# Side-chain chemistry of a minibinder against a rhodanese-related sulfurtransferase

A surface that mixes charged side chains, hydrophobic groups and glycine-rich backbone poses a chemical problem: a partner must replace the water around polar atoms while finding enough nonpolar surface to bury. The site considered here, on a rhodanese-related sulfurtransferase from Thermoactinomycetaceae, offered such a mixture. All structures and binding outcomes below were computed by a structure prediction model, and none was measured experimentally.

Target sequence, possibly one domain of the protein: MSEQGGIHRISAHSFAEKYSRGKLENALLLDVREPREWEVYHLDGTTLIPLHILPGMLDHLDPEQPVYVFCAHGIRSLQAVQWLYECGYRQVFHVDGGLAEVMLYLEGRGGRGEI

Starting minibinder, 93 residues: MDLSEIRIADIIIFSSKGKPVLFIELYFLGKIRFTWSKSLKKEDVIKIVKIAKEVLKEGKSPEDLEKILEKKFGRKFKVHWFIYGPEDLFLLR

Predicted structure:
């Protein structure tokens, strides 16, 4: 786990393991996708705050609580992590690979390809 | 800006039980990235990915893809996709 400036990275695999073992009960699991994406699928126990709304919500969240931040593929969530870090959040984790990878690890991932 | 990394669609295939089993990313210059669950064989995944790209390019619906896949593989799937235009740039970042 990288520890530079309170921003940490966690693989989708490691996140999925912690989630399935109940190891994230004291953390904010922050989904920054749009509601239309959430309606198609989402992970139980997560909080949906769309990226464009998040800046106005930063003063209403607990900066001492660990926060795991994700979107569909791990791109939009990088901006959210940066904003949280700049606002003094102490334990911010970016879920690399996003919710798509997490969901497949929870189901038993078969593979990844490119053509 | 790398045009080969511009995502133009996401296609999600669900089992009949509602579990996602295949995520497909289509890119502007034709690259396809995909990730699948162990419930699918790799050879079937490759076929599904190619069929999904063609169905979307032909302007057909997710329901059309569902029917094609059921006929070819003998099992029910549910399909949802997102097609991105300029107004969706925030989803691509």
């Amino acid at each position: 786990m990288s520890e530079q400036g309170g921003i940490h990275r966690i693989s989708a695999h490691s996140f999925a393991e912690k989630y399935s073992r109940g190891k994230l009960e004291n953390a904010l699991l922050l989904d920054v996708r749009e509601p239309r994406e959430w309606e198609v699928y989402h992970l139980d126990g997560t909080t949906l705050i769309p990226l464009h709304i998040l800046p106005g919500m930063l003063d209403h969240l607990d900066p001492e609580q660990p926060v795991y931040v994700f979107c569909a593929h791990g791109i939009r969530s990088l901006q959210a992590v940066q904003w949280l870090y700049e606002c003094g959040y102490r334990q911010v984790f970016h879920v690399d690979g996003g919710l798509a990878e997490v969901m497949l690890y929870l189901e038993g991932r078969g593979g990844r390809g490119e053509i | 800006m790398d045009l080969s990394e511009i995502r133009i669609a996401d296609i999600i295939i669900f089992s009949s039980k509602g579990k996602p089993v295949l995520f497909i990313e289509l890119y502007f210059l034709g690259k396809i990235r995909f990730t699948w669950s162990k419930s699918l064989k790799k050879e079937d995944v490759i076929k599904i990915v190619k069929i999904a790209k063609e169905v979307l390019k032909e302007g057909k619906s997710p329901e059309d893809l569902e029917k094609i896949l059921e006929k070819k593989f003998g099992r029910k799937f549910k399909v949802h996709w997102f097609i991105y235009g300029p107004e969706d740039l925030f989803l691509l970042r």

At each step, a script mutated the incumbent, the best design so far, and the variant was compared with it. All mutations were in the binder.

## 1. W36H and S37V

Combining W36H and S37V in strand 3 ranked worse, and the starting design remained the incumbent. Trp36 had covered target Gly110, Gly111 and Arg112, with backbone hydrogen bonds to both glycines; histidine held only Gly111. Valine, like serine, merely grazed the target, and binder Lys38 stopped packing against target Gly108. The smaller ring may have supported strand pairing less well, although neither mutation was isolated.

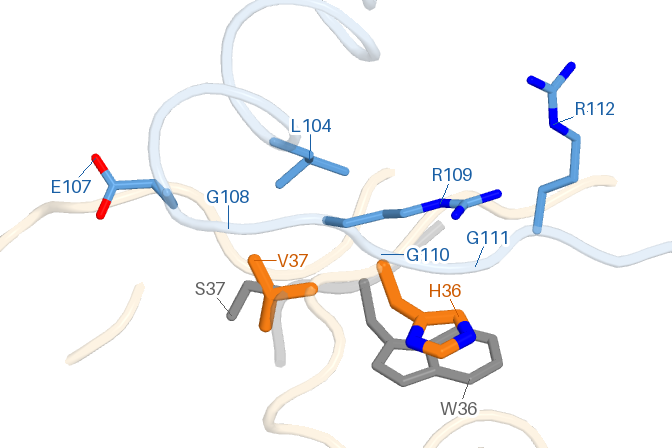
W36H and S37V beside target Leu104 and Glu107 through Arg112, with old side chains gray, new ones orange and target residues blue. Only one of the repeated predictions is pictured each time, with dashes for its possible hydrogen bonds; some don't hold up in repeat predictions, and the text doesn't count them.

## 2. K19V and F23Y

With K19V and F23Y, computed binding fell sharply, and the pair was discarded. In a loop, Val19 still touched target Glu107 but could not reproduce lysine's salt bridge. On strand 2, Phe23 had nestled among target Tyr41, Ala100 and Leu104; tyrosine kept Ala100 but traded the others for packing and a hydrogen bond with target His73. Lost charge pairing, poorer hydrophobic burial or both could have been responsible.

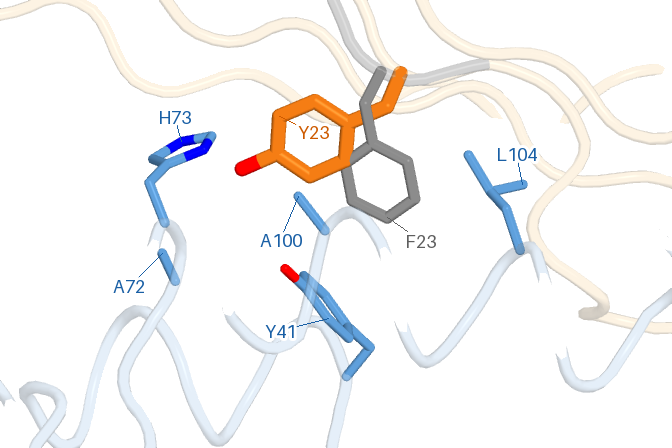
F23Y with target Tyr41, Ala72, His73, Ala100 and Leu104.

## 3. F23Q and F34H

F23Q with F34H made the design far less likely to bind, by the model, and the incumbent stood. Phe34, on strand 3, had paired its backbone with target Gly113 and lain along Gly113, Glu114 and Ile115. The variant could not be placed reliably, so its contacts were unknown. Making both phenylalanine sites polar plausibly removed too much hydrophobic surface.

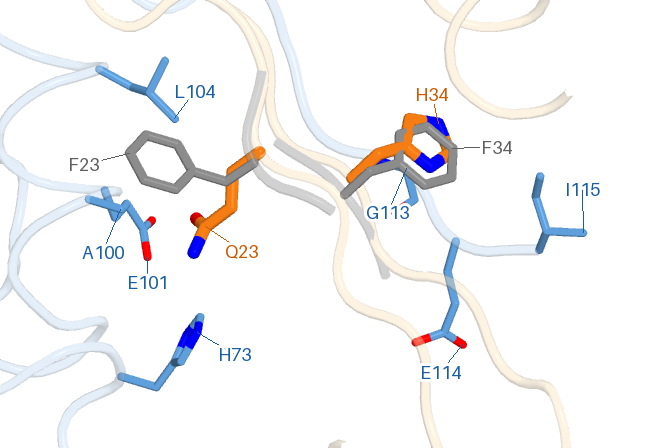
F23Q and F34H with target His73, Ala100, Glu101, Leu104 and Gly113 through Ile115.

## 4. I32V

The strand 3 mutation I32V was predicted to be harmless but offered no gain, so Ile32 stayed. Both residues packed against target Ile115 and shared a backbone hydrogen bond with it. Valine retained the β-branching that suits a strand, and isoleucine's extra carbon appeared dispensable.

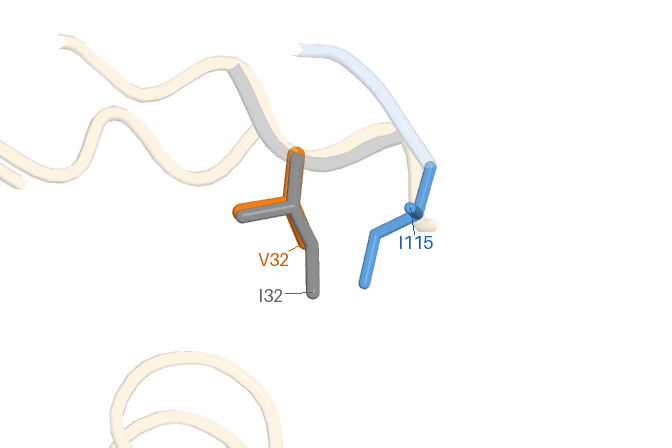
I32V next to target Ile115.

## 5. D88Y

D88Y was predicted to diminish binding and was not kept. The loop residue Asp88 had formed a salt bridge with target Arg36, whereas tyrosine found no stable partner. A neutral ring apparently could not substitute for a carboxylate facing the positive guanidinium group.

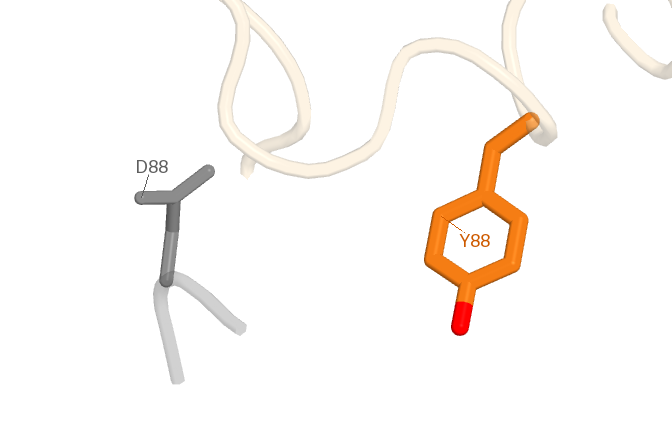
D88Y with the old binder superimposed on the new pose and no target residue near enough to draw.

## 6. K19R and S37A

Together, K19R and S37A ranked better and gave a new incumbent. Arg19 preserved the packing and salt bridge with target Glu107. Ala37 also settled against that glutamate, whereas serine had only skimmed the nearby surface, and binder Leu91 gained contact with target Glu34. A methyl group may have fitted better than a hydroxyl, or arginine may have paired better than lysine; the credit could not be divided.

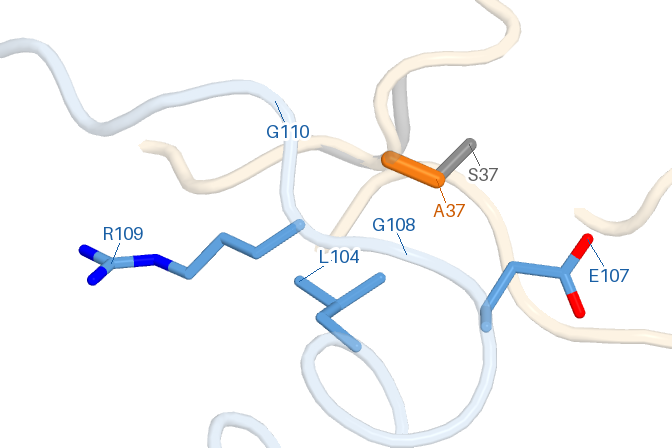
S37A with target Leu104 and Glu107 through Gly110.

## 7. D88V

Computed binding went down with D88V, leaving the incumbent in place. Valine lost the salt bridge to target Arg36 and made no lasting contact of its own. Binder Ala37 also parted from target Glu107, and binder Phe90 and Leu91 from target Glu34. Since tyrosine and valine differ greatly in shape, the missing negative charge was the likeliest shared cause.

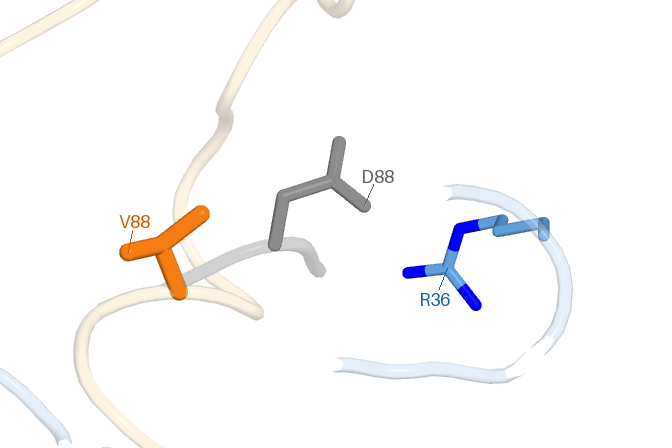
D88V near target Arg36.

## 8. F23W and H80A

The variant carrying F23W and H80A ranked far worse and was dropped. Trp23 kept target Ala100 but met His73 and Met103 in place of Tyr41 and Leu104. On strand 4, Ala80 scarcely reached target Val40, against which histidine had rested. Binder Phe14 and Phe82 also lost Val40, and binder Ile12 lost Tyr41, although binder Pro20 gained target Tyr41 and Glu107. Adding bulk at one site while removing it at another may have unsettled the hydrophobic patch.

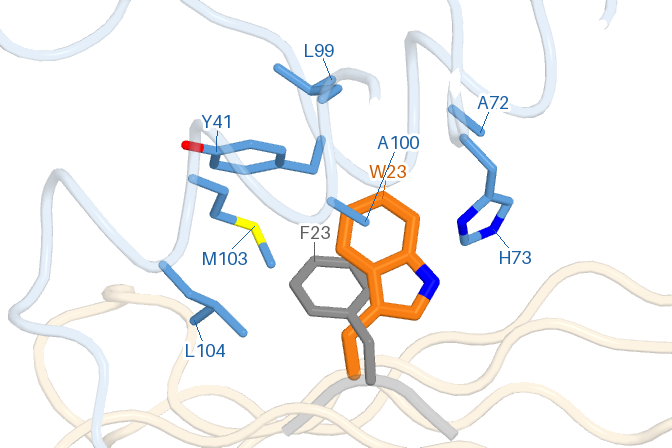
F23W among target Tyr41, His73, Ala100, Met103 and Leu104.

## 9. F34W

F34W left computed binding essentially unchanged, and Phe34 was retained. Tryptophan preserved the backbone hydrogen bond to target Gly113 and the packing along Gly113 through Ile115, while Lys50, in the binder's first helix, lost contact with Ile115. This position seemed to accommodate a larger aromatic ring without profiting from it.

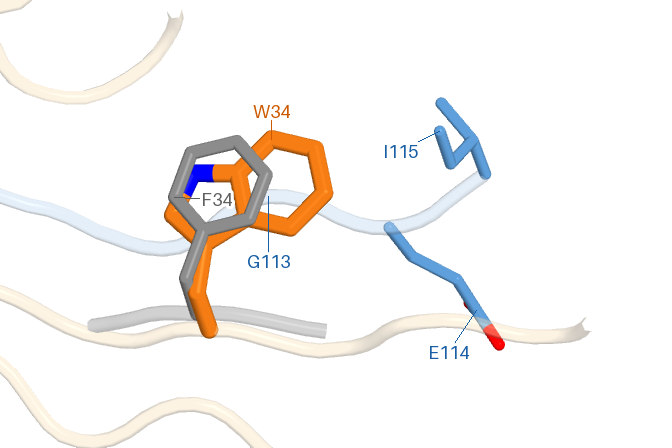
F34W along target Gly113, Glu114 and Ile115.

## 10. R7S and L92F

The loop mutations R7S and L92F ranked about level with the incumbent and were not adopted. Arg7 had only brushed target His73, and serine made no persistent contact. Position 92 exchanged a glancing approach to target Ile75 for one to Arg76. The Ala37, Phe90 and Leu91 contacts lost in step 7 disappeared again, suggesting that they explained little of the outcomes in steps 6 and 7.

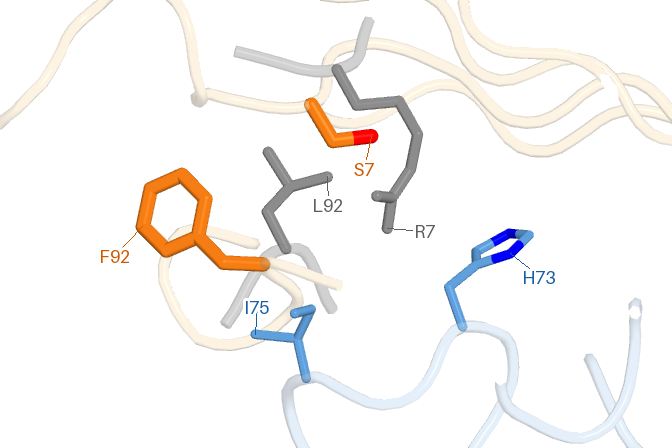
R7S and L92F with target His73 and Ile75.

## 11. F82M and R93I

Pairing F82M with R93I was predicted to be very harmful, and neither was kept. On strand 4, Phe82 had spanned target Arg36, Glu37 and Val40; methionine reached only Glu37. At the binder's C-terminus, Ile93 lacked arginine's backbone hydrogen bond to target Arg76. Losing a broad ring against the target helix was a plausible cause, though not an isolated one.

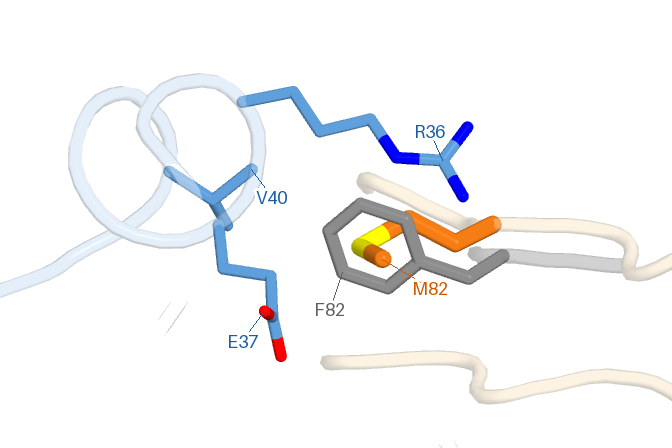
F82M beside target Arg36, Glu37 and Val40.

## 12. T35E

T35E was predicted to boost binding and entered the incumbent. On strand 3, threonine had rested against target Leu104 and Arg109. Glutamate gave up Leu104 but lay against target Arg109 and Arg112, forming salt bridges with them. That attraction apparently outweighed any repulsion from the target's nearby Glu101.

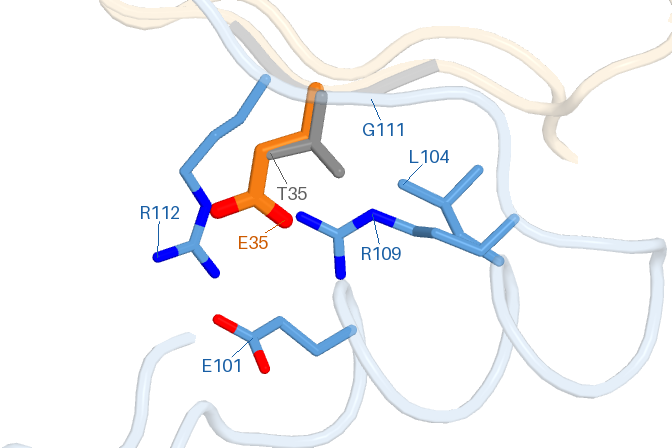
T35E with target Glu101, Leu104, Arg109, Gly111 and Arg112.

## 13. K38R

K38R made no appreciable difference to the ranking, so lysine stayed. Either loop residue touched target Gly108 and hydrogen-bonded to it through the backbone; binder Glu35 additionally met target Glu101 in the variant. A main-chain interaction was presumably indifferent to this exchange of long, basic side chains.

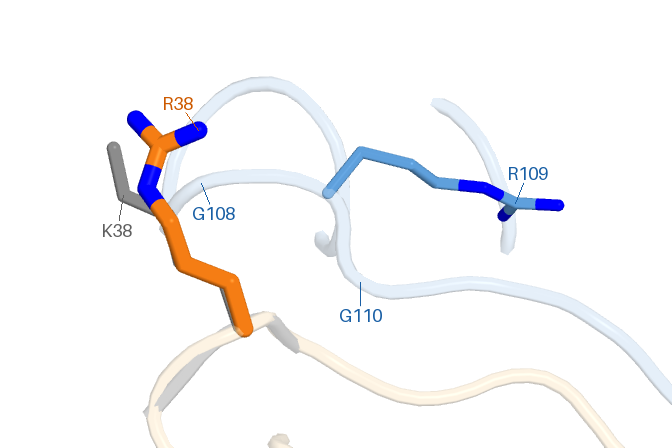
K38R beside target Gly108, Arg109 and Gly110.

## 14. W36I

After W36I, computed binding dropped steeply, and the mutation was rejected. Tryptophan had covered target Gly110 through Arg112, but no trustworthy arrangement emerged for the isoleucine variant. Glycines expose their backbone to flat rings, so this result and step 1 suggested a need for the broad indole, which neither a smaller ring nor a branched aliphatic group supplied.

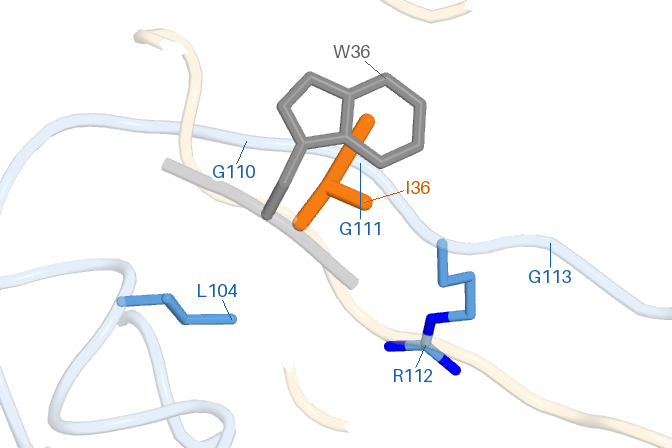
W36I with target Leu104 and Gly110 through Gly113.

## 15. F90Y and R93W

F90Y and R93W, in the C-terminal loop, left the design less likely to bind, by the model, and were set aside. Tyr90 touched target Glu34 as phenylalanine had. Trp93 made a backbone hydrogen bond to target Arg76, which the incumbent's Arg93 only grazed. Binder Glu35 gained target Glu101, and binder Phe14 lost target Tyr41. These contacts did not clearly explain the decline.

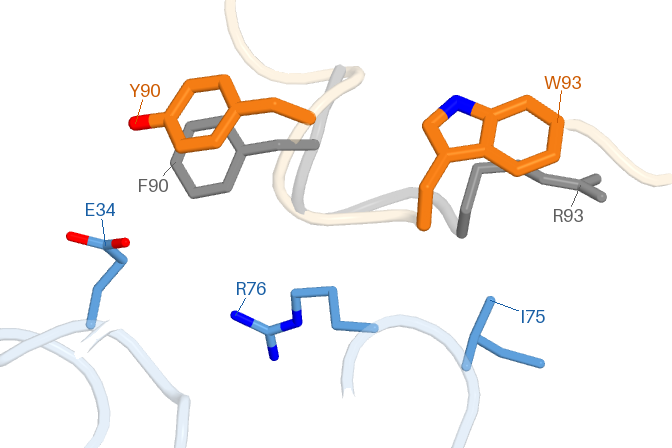
F90Y and R93W with target Glu34, Ile75 and Arg76.

## 16. F34L and R93I

F34L combined with R93I ranked worse, and the incumbent held. Leu34 retained the backbone hydrogen bond to target Gly113 but lost the ring's packing along Gly113 through Ile115. Ile93 gained a backbone bond to target Arg76, while binder Glu35 and Lys50 stopped packing against target Arg112 and Ile115, respectively. Given the tolerance of tryptophan, position 34 may have needed an aromatic surface, although R93I could also have contributed.

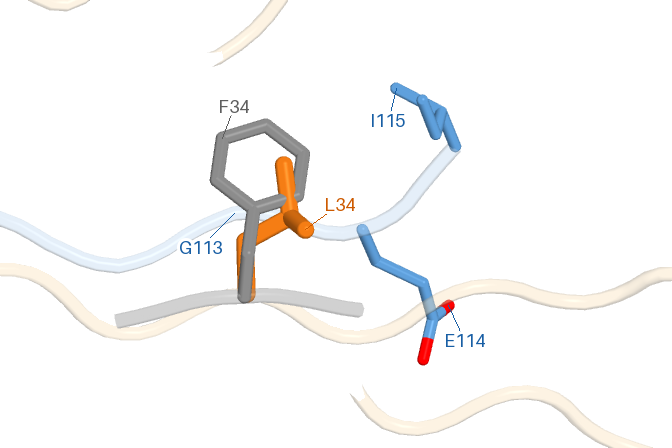
F34L along target Gly113, Glu114 and Ile115.

## 17. D10E and F14K

The strand 1 mutations D10E and F14K were predicted to be helpful and were carried forward. Asp10 had hardly reached target His73; the longer glutamate lay against it and formed a hydrogen bond. Lys14 replaced phenylalanine's packing against target Val40 and Tyr41 with a hydrogen bond to the Val40 backbone, and binder Ile12 gained contact with Val40. Either new polar interaction could have helped, with Ile12 perhaps compensating for the missing ring.

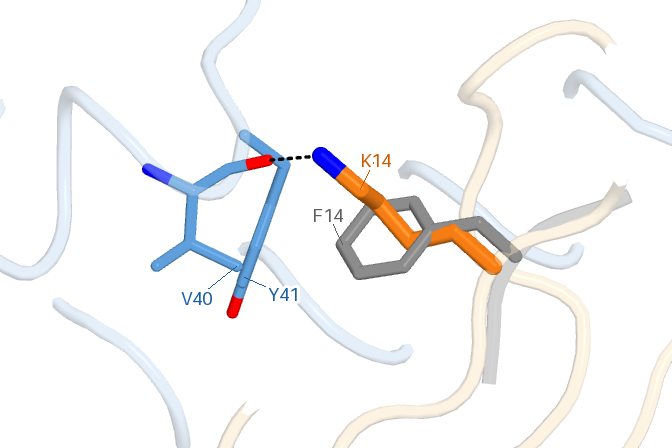
F14K beside target Val40 and Tyr41.

## The resulting design

The best design carried D10E, F14K, K19R, T35E and S37A. It ranked far better than the start, and its interface was predicted with confidence.

Final sequence: MDLSEIRIAEIIIKSSKGRPVLFIELYFLGKIRFEWAKSLKKEDVIKIVKIAKEVLKEGKSPEDLEKILEKKFGRKFKVHWFIYGPEDLFLLR

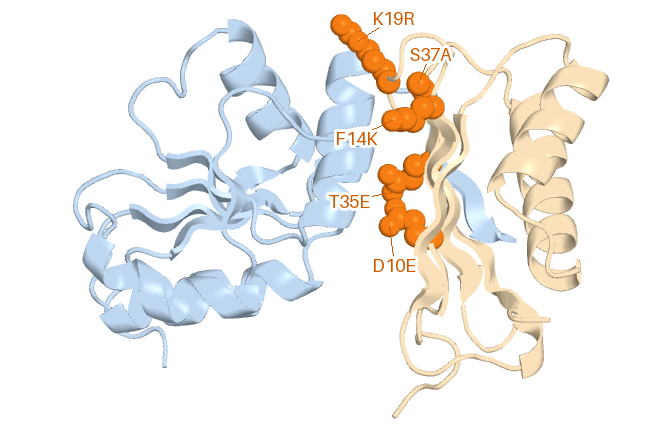
The whole final complex, with the target pale blue, the binder pale orange and side chains differing from the start as orange spheres.

## What this target wanted from a binder

The predictions favored a binder strand paired with the target's glycine-rich C-terminal segment through the backbones of binder residues 32, 34, 36 and 38. They preferred tryptophan at 36, phenylalanine or tryptophan at 34, and glutamate at 35, facing target Arg109 and Arg112. Isoleucine or valine served at 32, and lysine or arginine at 38.

Against the target's helices and adjoining loop, the favored designs kept binder Phe23 among target Tyr41, Ala100 and Leu104, and binder Ile12, His80 and Phe82 around target Val40. Binder Arg19 and Ala37, beside target Glu107, were favored as a pair, as were binder Glu10 and Lys14, which reached target His73 and the Val40 backbone. Aspartate was preferred at binder position 88, although its salt bridge to target Arg36 was not among the final modelled contacts.

The predictions argued most directly against isoleucine at binder position 36 and uncharged, hydrophobic replacements at 88. On the less certain evidence of paired mutations, they also disfavored replacing Phe23, even with another aromatic, removing the charge at 19, and shrinking the side chains at 34, 80 or 82.